# Fitting a helical minibinder to a polar loop on an integrase-like protein

A polar, loop-rich surface poses a difficult chemical problem. Its charged groups, amides and exposed backbone already interact well with water, and a binder has to compensate for any water it displaces. The site studied here, on an integrase-like protein from Sphingobacteriaceae, combined such a loop with an adjoining helix bearing both positive and negative charges.

Target sequence, possibly one domain of the protein: MRTNINLLFYLKKRSTYKNGPVAIYLRFTVDGQRAEASTGKTCDPSRWNTQADRAIGTKEDARTLNSYLDTLQAKAQEIHRWMTANDEMVTAESLKNRFIYW

Starting minibinder, 86 residues: SPEEDRLDRRFIRIDRRINRTLDRVKREGPSPRLDRALISLLRRALRVLARAVDAPQIASFAARQRRALSAYYTPEQIDRIFRLAQ

Modelled complex:
């Protein structure tokens, strides 16, 4: 039985934000419920494309960050496939817990 | 290098225009005019990337753009857009 998931990278700004790099989070959405995990990376909002949910640019910093985010997305998708194949209940929280401790 | 910096700035300008054009698609829906704009911008972006980065990173850019387009376009339409952006 397959449950649909949605994955989104976003900048988690605090209400006190003024300028500078912002932490990037991965949001798991399953059946309208959300969970999130830190990626351990930051990006300046002026260098972030919210529609693509990736950093802008062609230089090493953007390329390296985007490759890392691609790896995290692939990890989450692999975990989702594994949970489905093993008949584990897929919720935003369970997917997040497997992602963190994978 | 100065060339890397020029290519990066050029790519960023094109990428921002792609994003603005997609915002228009979101507000107005797809149209032939917006499709032609996306095709032209993607073609220019891909040409800059061919000079600036290697093949895996070009493929990653293309995959991300296909995902962004999937909010508004069918897979067949996306394939056509990329074919025409060659």
């Amino acid at each position: 039985m397959r449950t649909n998931i949605n994955l989104l990278f976003y900048l988690k700004k605090r209400s006190t934000y003024k300028n500078g790099p912002v932490a990037i989070y991965l949001r798991f959405t399953v059946d309208g419920q959300r969970a999130e995990a830190s990626t351990g990376k930051t990006c300046d909002p002026s260098r972030w494309n919210t529609q693509a949910d990736r950093a802008i640019g062609t230089k090493e910093d953007a390329r390296t960050l985007n490759s890392y985010l691609d790896t995290l997305q692939a990890k989450a998708q692999e975990i989702h496939r594994w949970m489905t194949a093993n008949d584990e209940m897929v919720t935003a929280e369970s997917l997040k817990n497997r992602f963190i401790y994978w | 290098s100065p060339e890397e910096d020029r290519l990066d700035r050029r790519f960023i300008r094109i990428d921002r225009r792609i994003n603005r054009t997609l915002d228009r698609v979101k507000r107005e829906g797809p149209s032939p005019r917006l499709d032609r704009a996306l095709i032209s911008l993607l073609r220019r972006a891909l040409r800059v990337l061919a000079r600036a980065v290697d093949a895996p990173q070009i493929a990653s850019f293309a995959a991300r753009q296909r995902r962004a387009l999937s909010a508004y376009y069918t897979p067949e339409q996306i394939d056509r857009i990329f074919r025409l952006a060659q």

Nothing was measured experimentally; all structures and binding effects were computational predictions. A script chose the replacements, and each candidate was built on and compared with the baseline, the best design up to that point.

## Helix 2 beside target Thr58

A52E, in binder helix 2, ranked worse than the starting design. The binder's alanine had rested against target Thr58, whereas the glutamate candidate could not be placed on the target with confidence. A larger, charged side chain may have been hard to accommodate there, but no reliable model was available to check this.

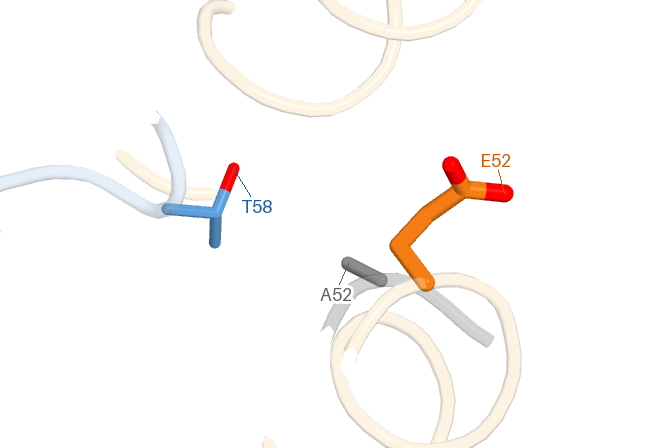
A52E beside target Thr58, with the old side chain in gray, the new one in orange and the target in blue. These views use one predicted model apiece and draw its polar contacts as dashes; a bond that most other predictions lack is treated as absent in the text.

L49R, in the same helix, also ranked worse. Binder Leu49 had only grazed target Thr58, yet arginine left the binding arrangement uncertain. With so little direct contact at stake, the leucine may have mattered more for packing within the binder. The starting design remained the baseline.

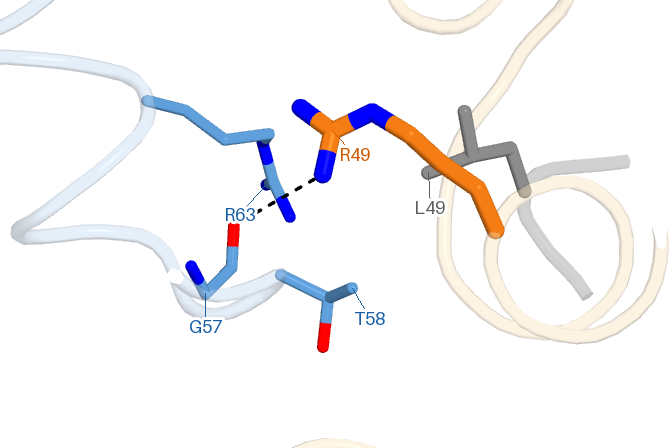
L49R with target Gly57, Thr58 and Arg63.

## Helices 1 and 3 across the site

With R16K in binder helix 1, the ranking was essentially unchanged. Arginine had formed a hydrogen bond to the backbone of target Ser46, which lysine scarcely reached, and binder Ile12 also lost its packing against target Gly57. Neither contact appeared decisive, and the replacement was not kept.

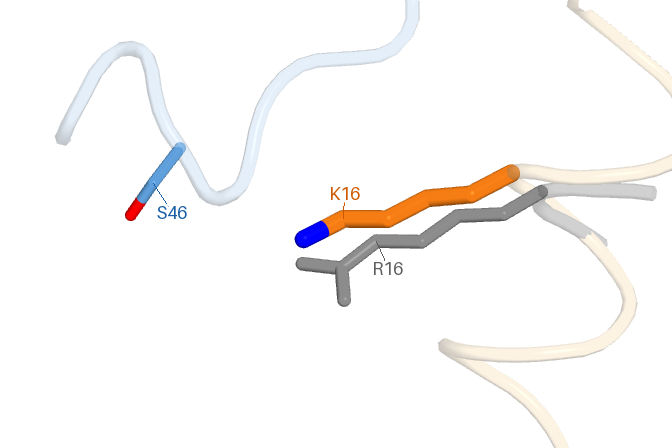
R16K with target Ser46.

A68L, in binder helix 3, improved the modelled interface. Alanine had made only marginal contact with target Gln51, while leucine packed against both Gln51 and Ala52 of the target. The longer nonpolar side chain probably covered this part of the loop better, outweighing the loss of a hydrogen bond from binder Asp8 to target Thr58 and of packing between binder Ile12 and target Gly57. This candidate became the baseline.

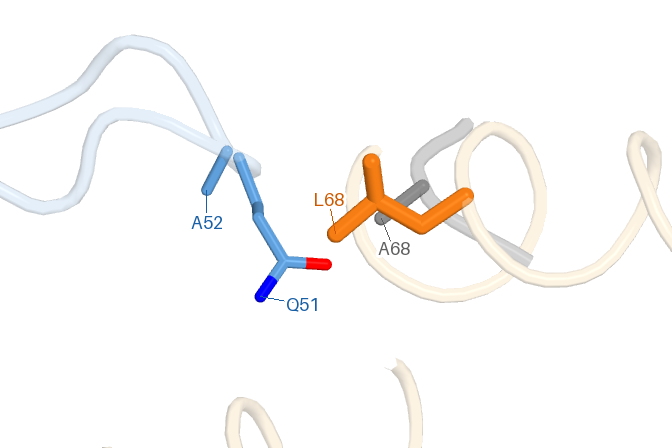
A68L with target Gln51 and Ala52.

Q57Y, earlier in helix 3, ranked far better. Glutamine had packed against target Arg63 and hydrogen-bonded to it. Tyrosine kept the packing but made its hydrogen bonds to target Asn66 and the backbone of target Gly57. The large gain plausibly came from a rigid ring that could lie along the arginine while presenting a hydroxyl between the target's loop and helix. Q57Y was carried forward alongside A68L.

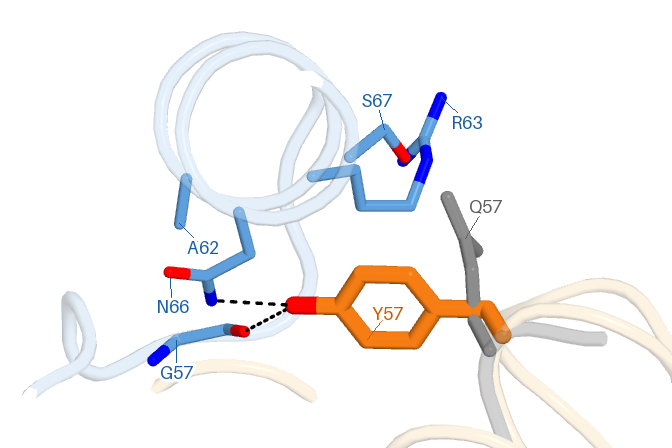
Q57Y with target Gly57, Ala62, Arg63, Asn66 and Ser67.

## Along the loop from target Gln51 to Lys59

The modelled interface deteriorated with E4L, near the start of binder helix 1. Both side chains only brushed target Lys59. Elsewhere, binder Asp8 and Ile12 recovered their contacts with target Thr58 and Gly57, but binder Arg16 lost its hydrogen bond to target Ser46, and binder Ala52 no longer packed against target Thr58. Leucine may have been a poor match for this polar edge, and it was dropped.

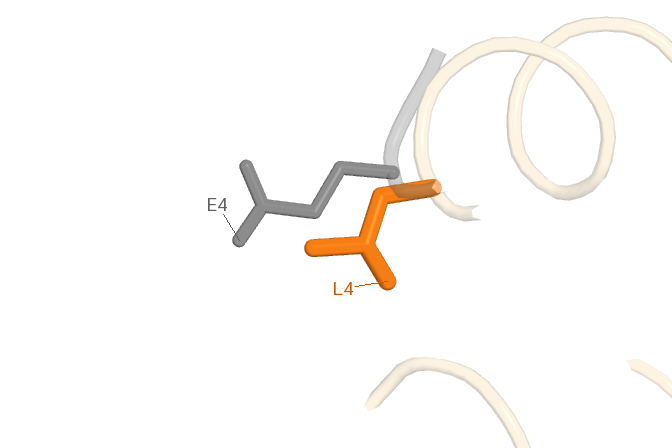
E4L, with no target residue near enough to be drawn.

L49T, in helix 2, ranked worse and was set aside. Threonine made the same glancing contact with target Thr58 as leucine, so the interface contacts did not explain the result. Its smaller size and lower helix propensity may have weakened the binder's own structure.

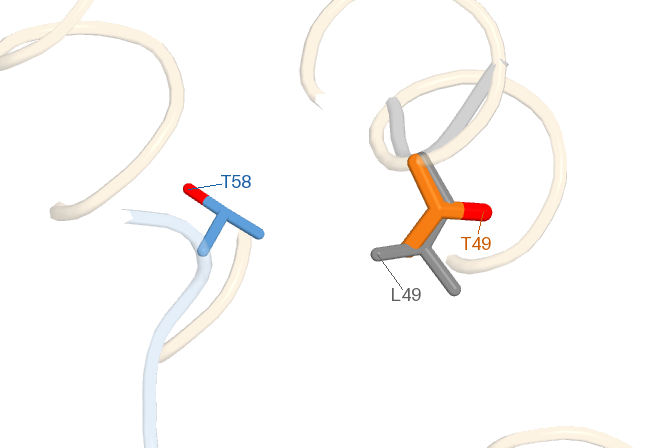
L49T with target Thr58.

L68S, in helix 3, made the modelled interface deteriorate. Serine exchanged leucine's packing against target Gln51 and Ala52 for a hydrogen bond to the Gln51 backbone, and binder Leu22 gained packing against that glutamine. These gains apparently did not repay the lost nonpolar contact or the cost of taking a hydroxyl out of water. The baseline kept Leu68.

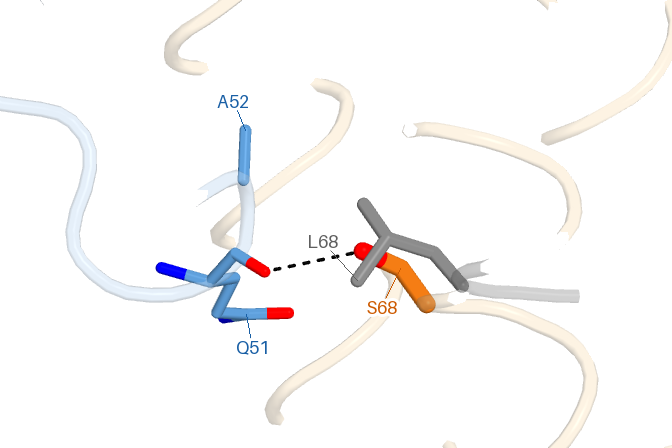
L68S with target Gln51 and Ala52.

R67H, also in helix 3, ranked about level with the baseline. Binder Arg67 had sat near the similarly charged target Arg54, whereas histidine made no persistent target contact. Binder Arg64 meanwhile left target Arg54 and Asp70 for target Ala52, Asp53 and Gln73, trading one salt bridge for another. The changes may have offset each other, and histidine was not adopted.

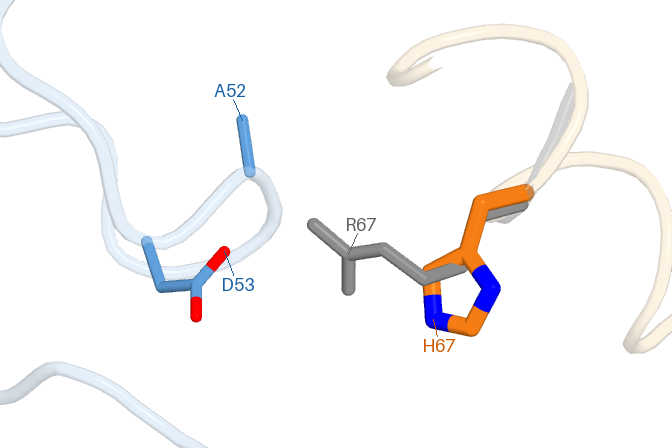
R67H with target Ala52 and Asp53.

F11M, in helix 1, made no appreciable difference. Methionine covered target Gly57 and Thr58 as phenylalanine had, and binder Asp8 gained a backbone hydrogen bond with that threonine. The patch seemed to accept a nonpolar side chain without a ring. Binder Phe11 stayed.

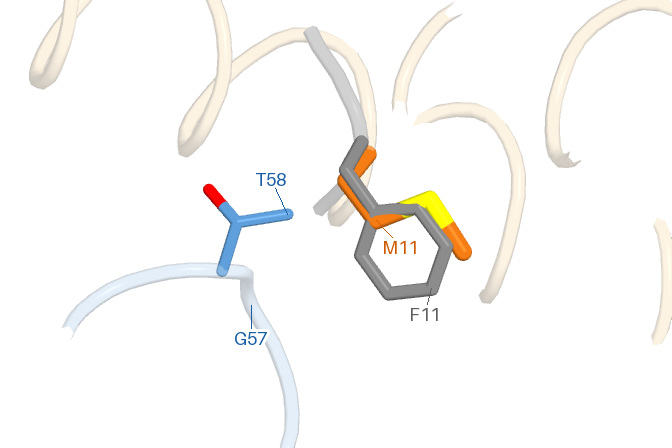
F11M with target Gly57 and Thr58.

The ranking also held steady for R67K in helix 3. Lysine avoided the close approach to target Arg54 and only skimmed target Gln73. As with histidine, removing an apparent charge repulsion brought no net benefit, so the baseline retained Arg67.

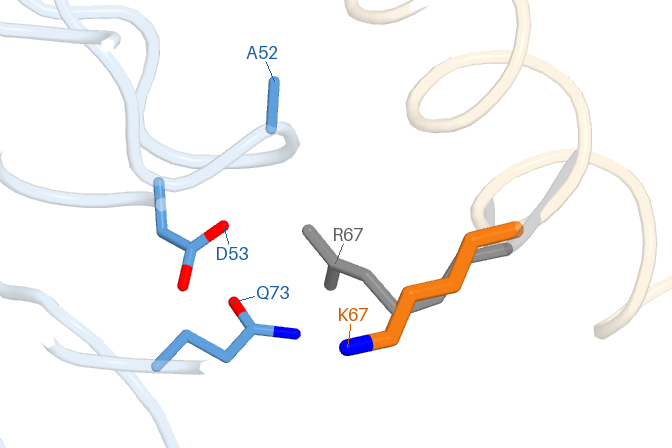
R67K with target Ala52, Asp53 and Gln73.

## Between target Arg54 and Asp70

R64W, in binder helix 3, ranked better. Arginine had formed a salt bridge with target Asp70 while lying against the positive target Arg54. Tryptophan packed against target Arg54, Asn66 and Asp70 and hydrogen-bonded to the aspartate. A neutral indole likely suited this mixed-charge patch because it offered a broad surface and a donor for the acid without repelling the arginine. R64W joined Q57Y and A68L in the baseline.

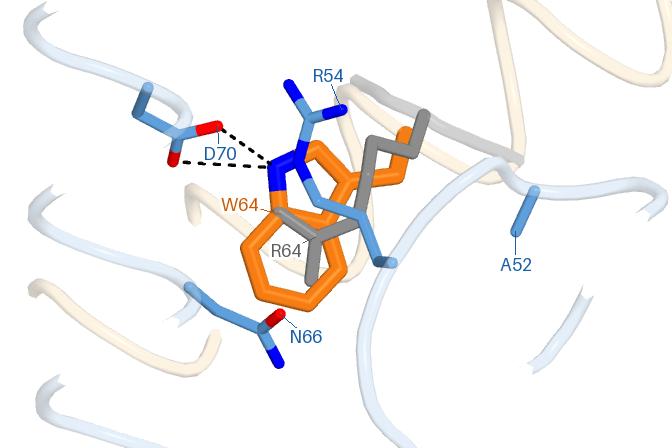
R64W with target Ala52, Arg54, Asn66 and Asp70.

## The binder's loop-facing surface

F11Y+N19G, both in helix 1, left the ranking about where it was. Tyrosine preserved the packing against target Gly57 and Thr58. Glycine kept a backbone hydrogen bond with target Gln51 but lost asparagine's packing there and its hydrogen bond to target Asn49. The replacements could each have been neutral or could have cancelled out; neither was kept.

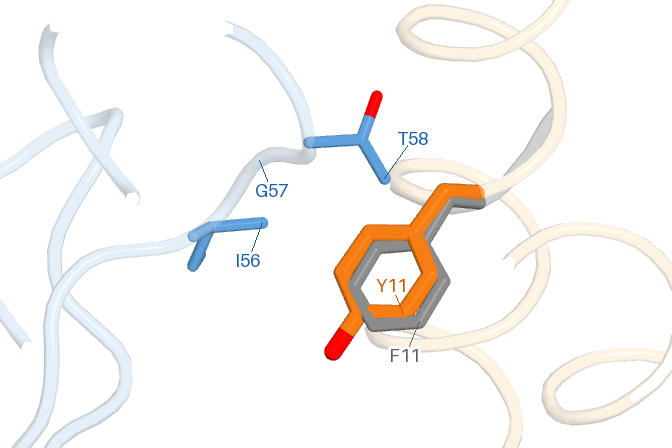
F11Y with target Ile56, Gly57 and Thr58.

With E4S+L68A, in helices 1 and 3, the modelled interface improved. Serine formed a hydrogen bond to target Lys59, which glutamate had hardly contacted. The restored alanine still packed against target Gln51 but no longer against target Ala52. Binder Asp8 regained its hydrogen bond to target Thr58, and binder Ile12 settled against target Arg47. Binder Asn19 exchanged hydrogen bonds with target Asn49 and Gln51 for packing against Asn49, while binder Tyr57 lost packing against target Asn66.

Neither replacement was tried alone on this baseline, so the gain belonged to the pair. Both were carried forward, undoing the earlier A68L.

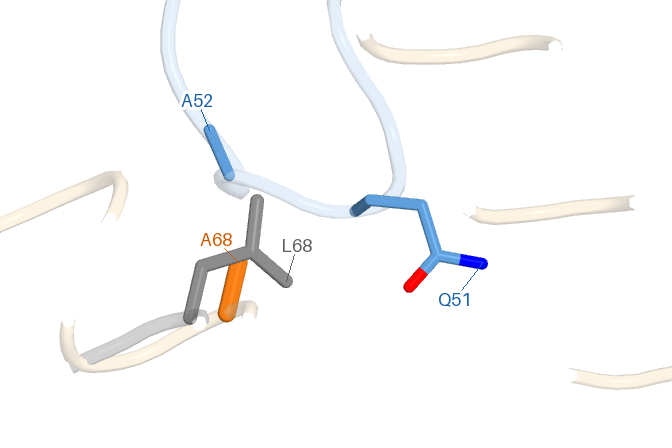
L68A with target Gln51 and Ala52.

S1N, at the binder's amino terminus, ranked much the same and was not retained. Both residues made only faint contact with target Lys59, consistent with a position that contributed little.

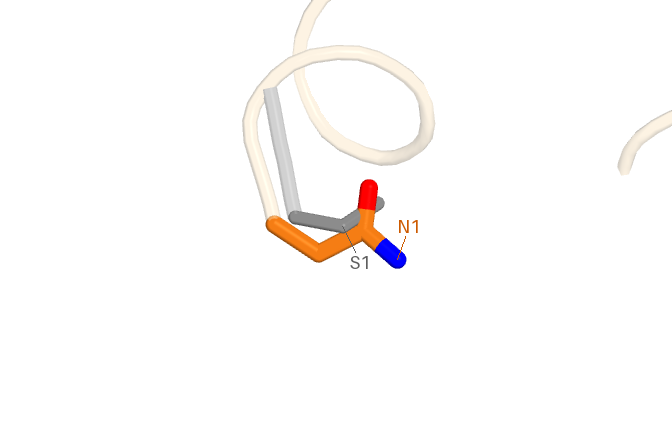
S1N, with no target residue within drawing range.

N19L, in helix 1, neither improved nor degraded the modelled interface noticeably. In this baseline, asparagine packed against target Asn49 and hydrogen-bonded to target Thr50 and the backbone of target Gln51. Leucine lay against target Asn49 and Gln51 without those bonds, suggesting that packing could stand in for polar contacts here. The baseline kept Asn19.

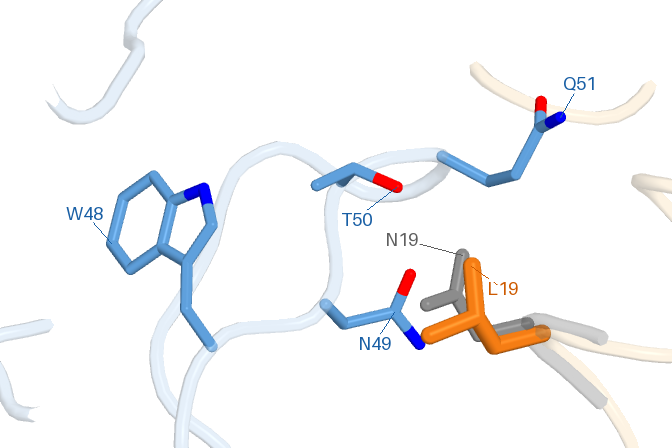
N19L with target Trp48, Asn49, Thr50 and Gln51.

L49F, in helix 2, ranked worse. Phenylalanine packed against target Thr58 more fully than leucine, and binder Asp8 gained a salt bridge with target Arg47, so the contacts did not account for the decline. Together with the arginine and threonine results, this suggested that leucine's shape suited the binder's internal packing. Binder Leu49 was retained.

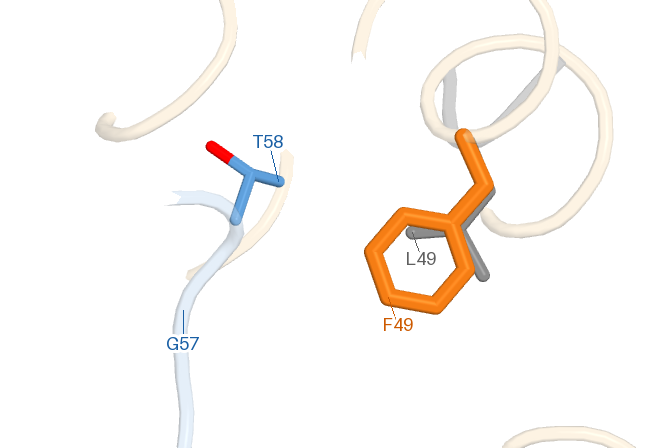
L49F with target Gly57 and Thr58.

F11M, repeated in helix 1 of the newer baseline, again ranked about the same. Methionine kept the packing against target Thr58 but lost it against target Ile56 and Gly57, while binder Asp8 gained a salt bridge with target Arg47. These shifts may have balanced, and the replacement was not adopted.

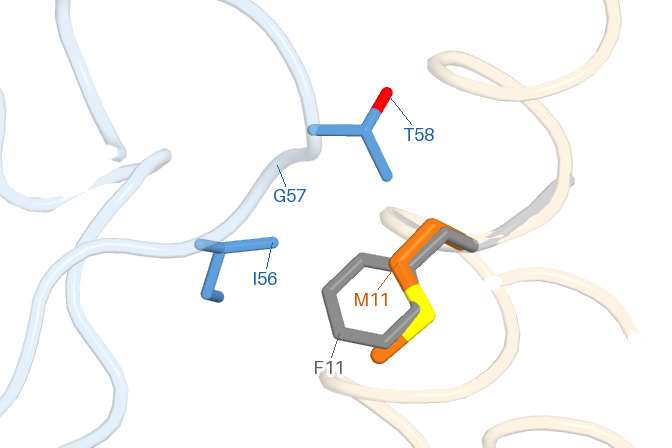
F11M with target Ile56, Gly57 and Thr58.

## The whole interface

The best design carried E4S+Q57Y+R64W. It ranked far better than the starting design, and its interface was predicted with confidence.

Final sequence: SPESDRLDRRFIRIDRRINRTLDRVKREGPSPRLDRALISLLRRALRVLARAVDAPYIASFAAWQRRALSAYYTPEQIDRIFRLAQ

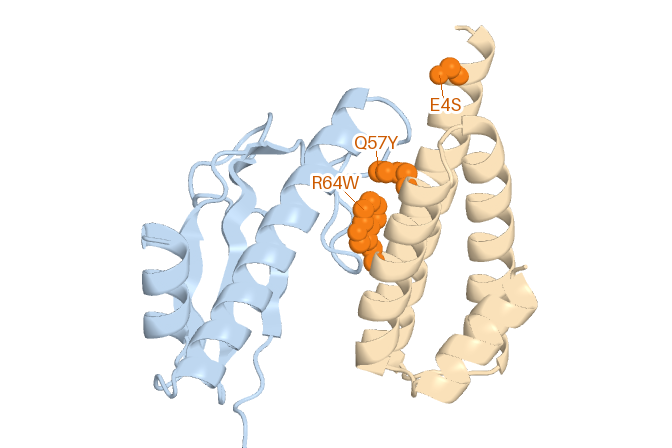
The final complex, with the target in pale blue, the binder in pale orange and side chains that differ from the start as orange spheres.

The predictions favored aromatic side chains able to form hydrogen bonds on binder helix 3. Binder Tyr57, which gave the largest gain, ended up packed against target Arg63 and bonded to target Asn66. Binder Trp64 spanned target Arg54, Asn66 and Asp70, and was preferred to an arginine that had made a salt bridge.

Along the target loop, the favored design mixed polar and nonpolar contacts. Binder Ser4 and Asp5 engaged target Lys59, binder Asp8 bonded to target Thr58, and binder Asp15 bonded to target Asn49, although the aspartates were never varied and serine was tested only in a pair. Binder Phe11 and Ile12 supplied nonpolar cover, with methionine a comparable choice at position 11. Binder position 68 did best with a nonpolar residue against target Gln51: leucine initially, or alanine when paired with Ser4 in the later baseline. Binder positions 1, 16, 19 and 67 tolerated the alternatives tried.

The predictions argued against giving the binder glutamate at position 52, leucine at 4 or serine at 68, and against replacing Leu49 with a charged, smaller polar or aromatic residue, even when the replacement added contact with the target.